Our target is an esterase from the bacterium Thermoflexus, an enzyme of the kind that splits ester bonds; the chain shown may be one domain of it.

Target sequence: MREELFPPDLPFRMAVPIEVRFRDMDAMGHVNNAVYFTYFEQARLHYIRQLAGLPPPLEPFGMIVAEAMCQYRAPITMGMPIQVWIRVAEVRQRSFVFLYKIERCDSGQVMALGRSVQVAYDYAQGVPVPIPEPWRERFLQFEAGDT

The binder is a minibinder of 64 residues, and this is where it starts: MSKIDDLPLAIFRTREDAERLVEALEKEFRDQNDPNGRARIVKKKDSNGNDIYEVFTSRRDDDD

Backbone model:
């Protein structure tokens, strides 16, 4: 029995629709397993931009992905209408965790579950840095339902 | 022809979250002097019958 990456009823406030492209397919006619991480990336970028634009606006901060994983539940095929639900699950001193749920838009069938760890990163110096305090507060407030 | 393939920019569980995105987009359109940029919310039901709120943008090419 495969362990669930997170509880099935975990709330997500935001999803990002994904256009499945012909280039995403492998020879078996399913989305290549590595491509799922690009769907996570699209959701991550939209999530960050959404939170940055909430009043008061925040400046973007540098980040780098340290870990990513995907549990493949059902194959995605060409033309399938899918969306990625995304949330922050944990905020540490220098890193934070995203959780992802890829669903069919029409049925709610779960296609994949995902998790990634992002580290706040100063690219000029090449080192991890603390998450900016306004961003820490924004992540926590958004996921607590306080925004 | 139907625009069945139009995708929302984002999908939310509450109208309030969707409205915050609309406000941010409308501010961006004003800041860029884009008089034809629009944002709108479409309410739908998910597969469990719960409300979801899809945010769409349109350009002058799509609306005109």

Now the site. On the target, a strand (M14 to P17) runs beside a helix (H46, R49, Q50, G53), with Q83 and W85 on neighbouring strands and loops at R13, E19, L54 and S107 around the edge. It mixes greasy surface with polar groups and two arginines, R13 and R49. The binder meets it with a first strand (residues 9 to 12), a first helix and a loop at S47. Please remember that every structure and every outcome here is computed; nobody has measured binding.

## Leucines at 7 and 9

Q: Gain, loss or no change in predicted binding from L7->I + L9->F?

A: A loss is predicted, so the starting design remains the best design so far. In the loop before the first strand, L7 packs on the target's P17 and E19; I7 keeps only P17. On the strand, L9 hardly meets the target, while F9 packs on its H46 and R49. Perhaps isoleucine's different shape suits the spot by E19 less well, but the pair can't be separated.

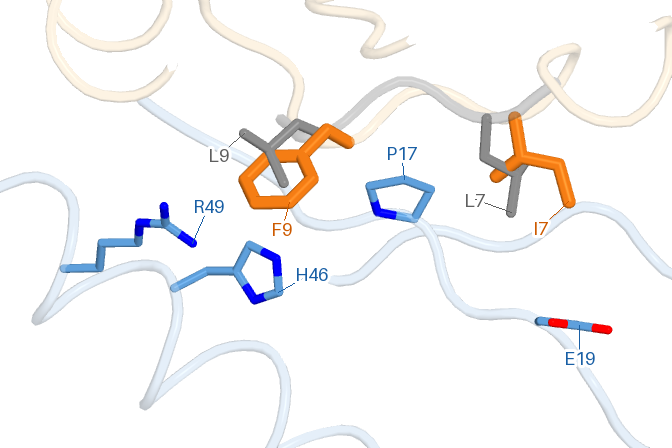
Binder substitutions L9->F and L7->I near the target's P17, E19, H46 and R49, with the old side chains gray, the new ones orange and the target's residues blue. In every panel, a dashed line is a polar contact in that particular model; the text goes by what most predictions agree on, which may be fewer bonds.

## Strand and helix, 12 and 20

Q: Thinking about F12->W + R20->I for the binder. Worth it?

A: Probably not; predicted binding falls by a large margin, and the best design so far is unchanged. F12, at the end of the first strand, packs on the target's M14 and Q50. R20, on the first helix, packs on L54 and T147. The new complex has no pose we can trust, so its contacts can't be read. Tryptophan's extra bulk may be too much at 12, though R20 changes too.

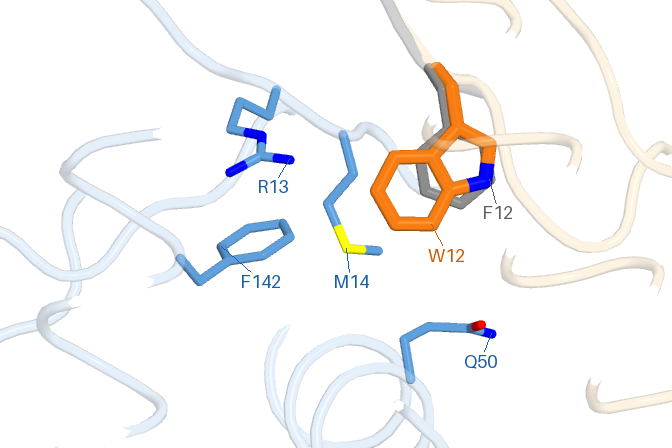
Binder substitution F12->W, with the target's R13, M14, Q50 and F142.

## Three larger aromatics

Q: Could you say whether I11->F + F12->W + L21->Y is a favourable change for binding the target?

A: Unfavourable, by a wide predicted margin; we keep the design we had. I11 pairs backbone to backbone with the target's A15 and packs on A15, P17 and Q83. F12 covers M14 and Q50, and L21, on the helix, also packs on Q50. Again the model settles on no reliable pose. Three bulkier side chains at once may simply crowd the site.

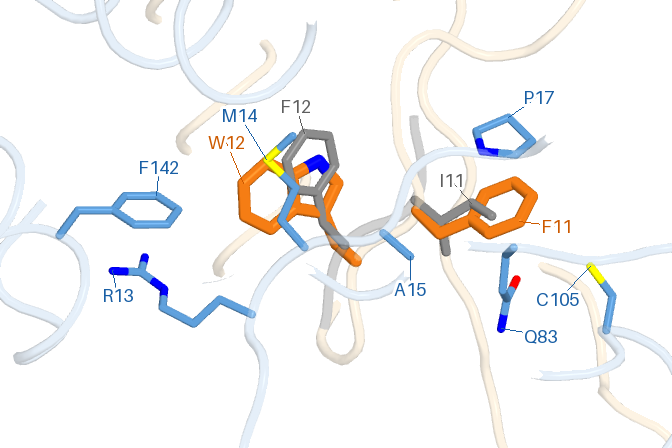
Binder substitutions I11->F and F12->W, with the target's R13, M14, A15, P17, Q83, C105 and F142.

## Positions 9, 21 and 60

Q: If the binder carried L9->F + L21->S + R60->K, would its predicted binding get stronger?

A: Yes, it is predicted to get stronger, and this becomes the best design so far. F9 packs on the target's H46 and R49, and its backbone hydrogen-bonds to H46. S21 gives up L21's packing on Q50 for a hydrogen bond to it. Elsewhere, the binder's E28 forms a salt bridge with R49. Position 60 has no steady contact before or after. A broad aromatic at 9 and a small polar group facing Q50 both look plausible, but the credit is shared.

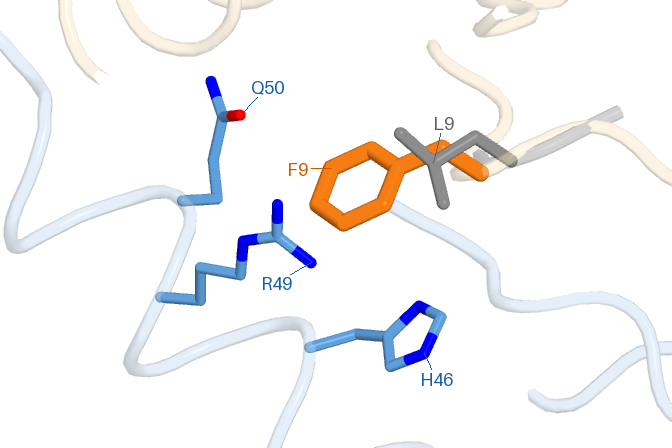
Binder substitution L9->F, with the target's H46, R49 and Q50.

## Loop, helix, loop

Q: What consequence does L7->K + R20->V + S47->N have for predicted binding?

A: It becomes weaker, so the best design so far holds its place. K7 keeps E19 but loses the target's P17. V20 still packs on L54 and adds Q50 and G53, but loses T147. N47 packs on S107 without S47's hydrogen bonds to the backbone of S107 and G108. Lysine's charge might suit E19, yet it doesn't replace leucine's grease on P17. Which change costs most is unclear.

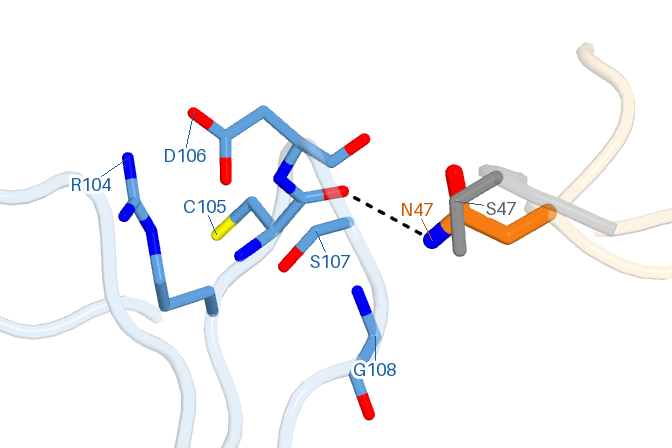
Binder substitution S47->N, with the target's R104, C105, D106, S107 and G108.

## Proline out, proline in

Q: Gain, loss or no change in predicted binding from P8->V + A10->P?

A: A large loss is predicted, and the best design so far stands. P8 packs on the target's P17; V8 packs on H46 instead. A10, on the first strand, packs on M14, and P10 makes only slight contact there. L7 lets go of P17 and E19, and F9's backbone loses its hydrogen bond to H46. Proline is stiff and lacks a backbone N-H, so it may disturb the strand.

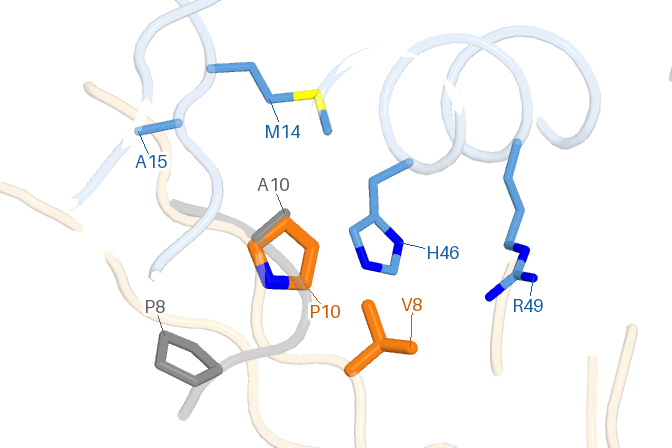
Binder substitutions P8->V and A10->P, the old binder laid onto the new pose, with the target's M14, A15, H46 and R49.

## Positions 11 and 48

Q: Thinking about I11->V + N48->K. Worth it?

A: Probably, yes. A gain in binding is predicted, and this is the new best design so far. On the first strand, V11 keeps the backbone pairing with the target's A15 and still packs on P17, though it gives up the side-chain packing on A15 and Q83. K48, in a loop, has no steady contact, just like N48. The contacts, then, don't explain the gain.

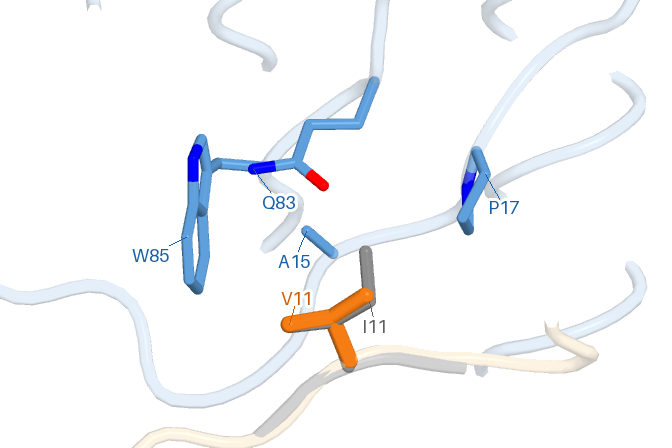
Binder substitution I11->V, with the target's A15, P17, Q83 and W85.

## Positions 7 and 31

Q: I'm sorry to bother you, but is L7->I + D31->K favourable for binding the target?

A: No, it is predicted to be unfavourable, and the best design so far stays. I7 still packs on the target's P17 and E19 but loses I18. Position 31, on the helix, has no steady contact either way. Meanwhile F9 loses its packing on R49, and E28 its salt bridge with R49. Isoleucine is as greasy as leucine, so shape may matter, but D31->K could contribute.

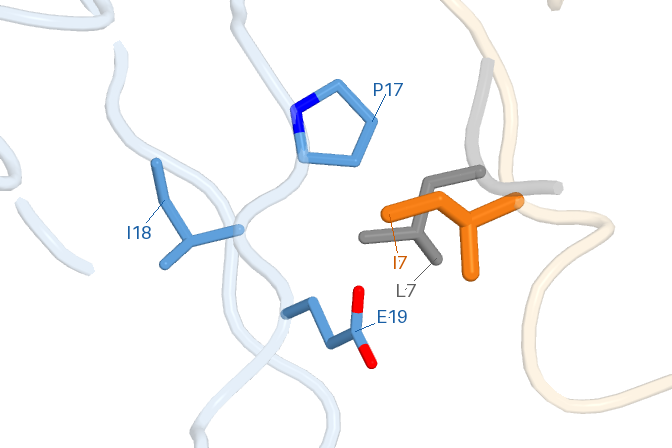
Binder substitution L7->I, with the target's P17, I18 and E19.

## Positions 5, 7 and 30

Q: If the binder carried D5->S + L7->I + R30->K, would its predicted binding get stronger?

A: No, it is predicted to weaken, and we carry on from the same best design. I7 again keeps the target's P17 and E19 but not I18. Positions 5 and 30 have no steady contact before or after. S21's hydrogen bond to Q50 goes, as does A24's packing on G53. Leucine's shape may again be the better fit at 7, though three changes arrive together.

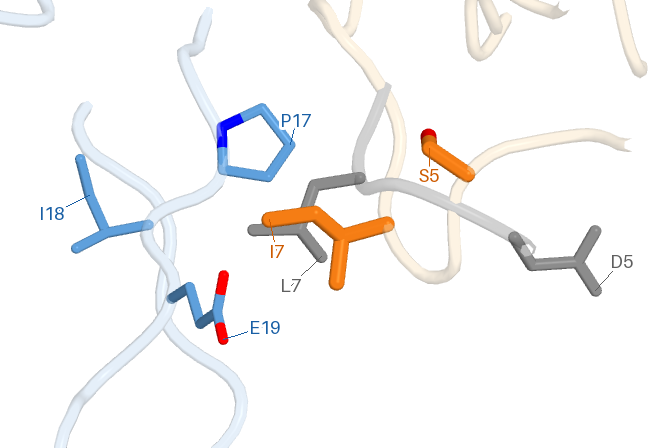
Binder substitutions L7->I and D5->S, with the target's P17, I18 and E19.

## Positions 12, 20 and 28

Q: What consequence does F12->L + R20->K + E28->V have for predicted binding?

A: Binding becomes much weaker in the prediction, so nothing is carried forward. L12 keeps the target's M14 but loses Q50. K20 only grazes L54 and T147, where R20 packs. V28 can't form E28's salt bridge with R49, since valine carries no charge. Each substitution thins a contact, and the loss can't be divided among them.

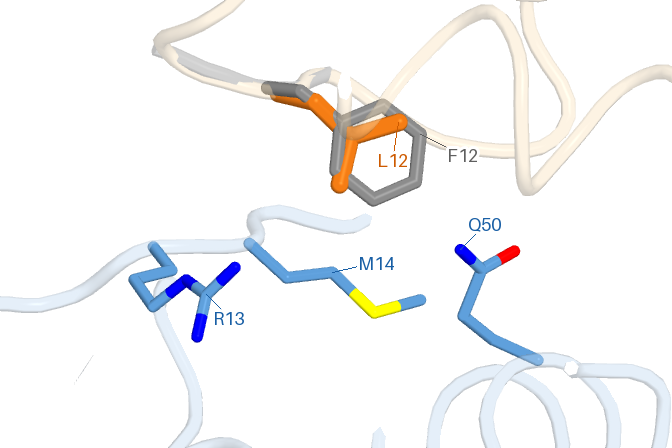
Binder substitution F12->L, with the target's R13, M14 and Q50.

## Positions 20 and 47

Q: Gain, loss or no change in predicted binding from R20->D + S47->A?

A: About no change is predicted, and the best design so far is kept. D20 still packs on the target's L54 but loses T147. A47 packs on S107 without the hydrogen bond to its backbone, because alanine's side chain can't make one. Perhaps neither lost contact carries much weight, at least in this pairing.

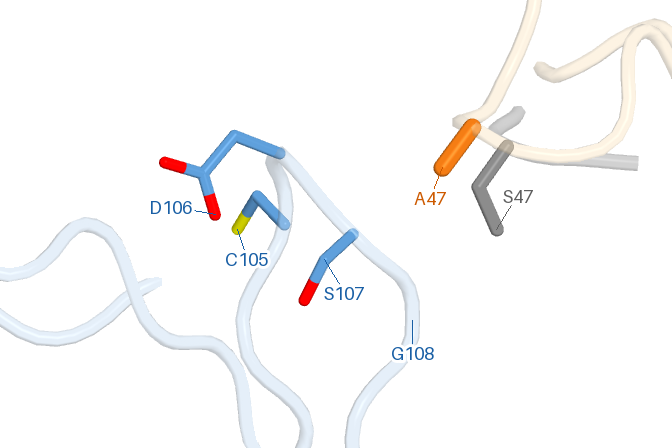
Binder substitution S47->A, with the target's C105, D106, S107 and G108.

## Positions 12, 25 and 28

Q: Thinking about F12->S + L25->M + E28->G. Worth it?

A: Probably not; binding is predicted to fall steeply, and the best design so far remains. S12 leaves the target's M14 and Q50 and just brushes R13. M25 loses L25's light touch on R49, and G28 has no side chain to bridge R49. Serine is small and polar, a poor stand-in for a ring on M14, but the lost salt bridge may count too.

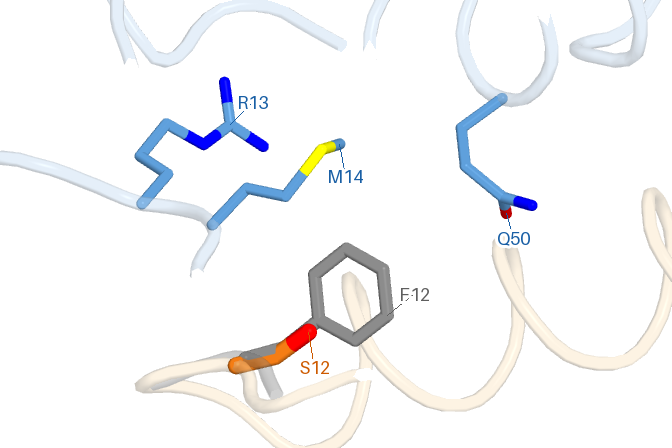
Binder substitution F12->S, with the target's R13, M14 and Q50.

## Positions 10 and 17

Q: Could you say whether A10->W + D17->E is favourable for binding the target?

A: Unfavourable, the prediction says, and we stay with the best design so far. W10 gains plenty: packing on the target's M14, H46, R49 and Q50, plus a hydrogen bond to H46. E17, on the helix, keeps D17's salt bridge with R13. But L7 loses P17, I18 and E19. Tryptophan's size may push the neighbouring loop away.

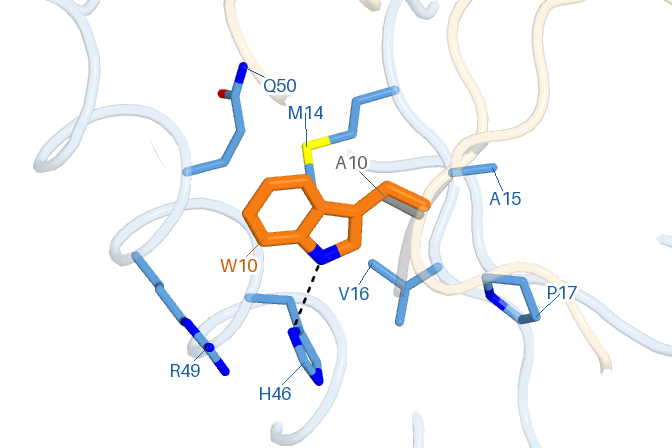
Binder substitution A10->W, with the target's M14, A15, V16, P17, H46, R49 and Q50.

## Positions 7 and 23

Q: If the binder carried L7->I + E23->R, would its predicted binding get stronger?

A: No, it is predicted to weaken, and by a lot; the best design so far stays put. I7 keeps the target's P17 and E19 and loses I18. Position 23, on the helix, has no steady contact before or after. F9's backbone loses its hydrogen bond to H46, and A10 its packing on M14. These contacts don't fully explain so large a drop.

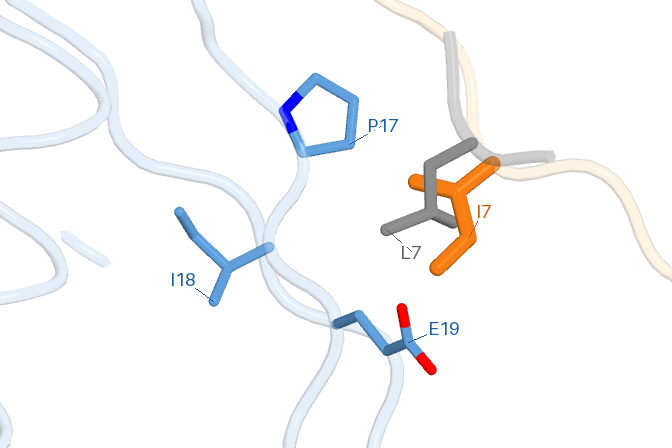
Binder substitution L7->I, with the target's P17, I18 and E19.

## Positions 10 and 28

Q: What consequence does A10->I + E28->W have for predicted binding?

A: Binding becomes weaker in the prediction, and the best design so far is retained. I10 packs on the target's M14, as A10 does. W28 packs on P55 but drops the salt bridge with R49. R13 of the binder loses its hydrogen bond to the backbone of the target's F12. Losing the negative charge opposite R49 may hurt, though I10's added bulk can't be excluded.

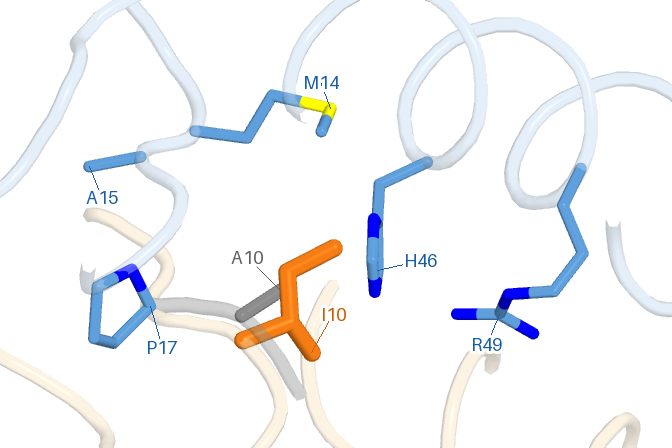
Binder substitution A10->I, with the target's M14, A15, P17, H46 and R49.

## Positions 17, 28 and 47

Q: Gain, loss or no change in predicted binding from D17->S + E28->F + S47->G?

A: A large loss is predicted, so the best design so far is untouched. D17 and E28 form salt bridges with the target's R13 and R49, and S47 hydrogen-bonds to the backbone of S107. The new version gives no dependable pose. Removing two negative charges that face arginines is a likely cause, but not an isolated one.

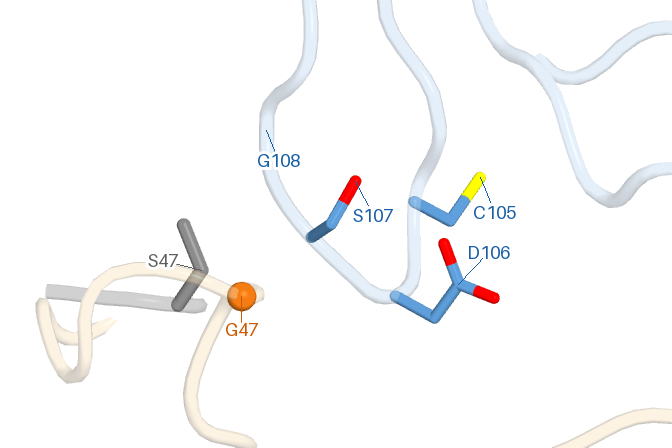
Binder substitution S47->G, with the target's C105, D106, S107 and G108.

## Positions 7, 11 and 12

Q: Thinking about L7->A + V11->A + F12->N. Worth it?

A: Probably not; predicted binding falls far, and we keep the best design so far. L7 packs on the target's P17, I18 and E19, V11 on P17, and F12 on M14 and Q50. With all three replaced, the pose can't be trusted. The likely reason is lost greasy surface, since alanine is small and asparagine polar.

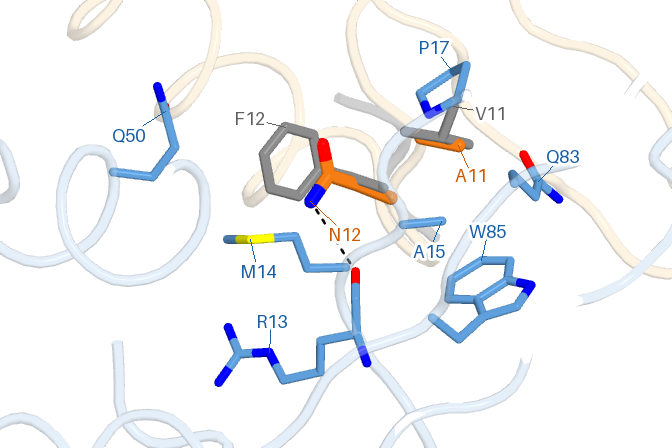
Binder substitutions V11->A and F12->N, with the target's R13, M14, A15, P17, Q50, Q83 and W85.

## Positions 11, 21 and 25

Q: Could you say whether V11->Y + S21->Q + L25->Y is favourable for binding the target?

A: Unfavourable, with a large predicted drop; the best design so far is kept. V11 packs on the target's P17, S21 hydrogen-bonds to Q50, and L25 lightly touches R49. No credible pose emerges for the new version. All three side chains grow, so crowding is a fair guess, but no single one can be blamed.

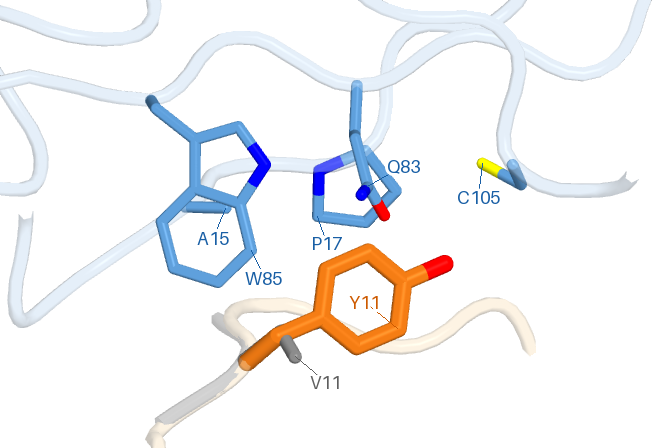
Binder substitution V11->Y, with the target's A15, P17, Q83, W85 and C105.

## Where we end

The overall best is the design that took I11->V + N48->K on top of L9->F + L21->S + R60->K. Its predicted improvement over the start is large, and its modelled interface is confident. Here it is: MSKIDDLPFAVFRTREDAERSVEALEKEFRDQNDPNGRARIVKKKDSKGNDIYEVFTSRKDDDD

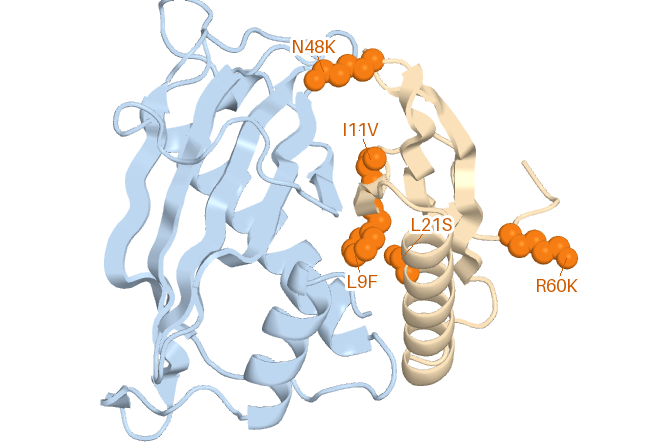
The whole final complex, target pale blue and binder pale orange, with the side chains that differ from the start as orange spheres.

## What this target wants

So what do the predictions favor? First, a greasy first strand and the loop before it. Keep leucine at 7, against the target's P17, I18 and E19: isoleucine, lysine and alanine all come with losses, always in company. Keep phenylalanine at 12, on M14 and Q50; tryptophan, leucine, serine and asparagine all sit in designs that fall far. At 11, valine appears in a gain, while phenylalanine, alanine and tyrosine appear in losses.

At 9, phenylalanine reaches H46 and R49, and it belongs to one gain and one loss, so its partners matter. At 10, small alanine looks safest; avoid proline, tryptophan and isoleucine. Proline at 8 is best left alone, on the evidence of one joint trial.

On the helix, favor negative charge facing the arginines: D17 toward R13 and E28 toward R49. Every uncharged replacement there comes with a loss, though never alone. Serine at 21 suits Q50 in the best design. R20 and S47 seem more forgiving, since R20->D + S47->A changes little, but other substitutions there accompany losses. Finally, more contact isn't always better: bulk that gains one patch can cost another.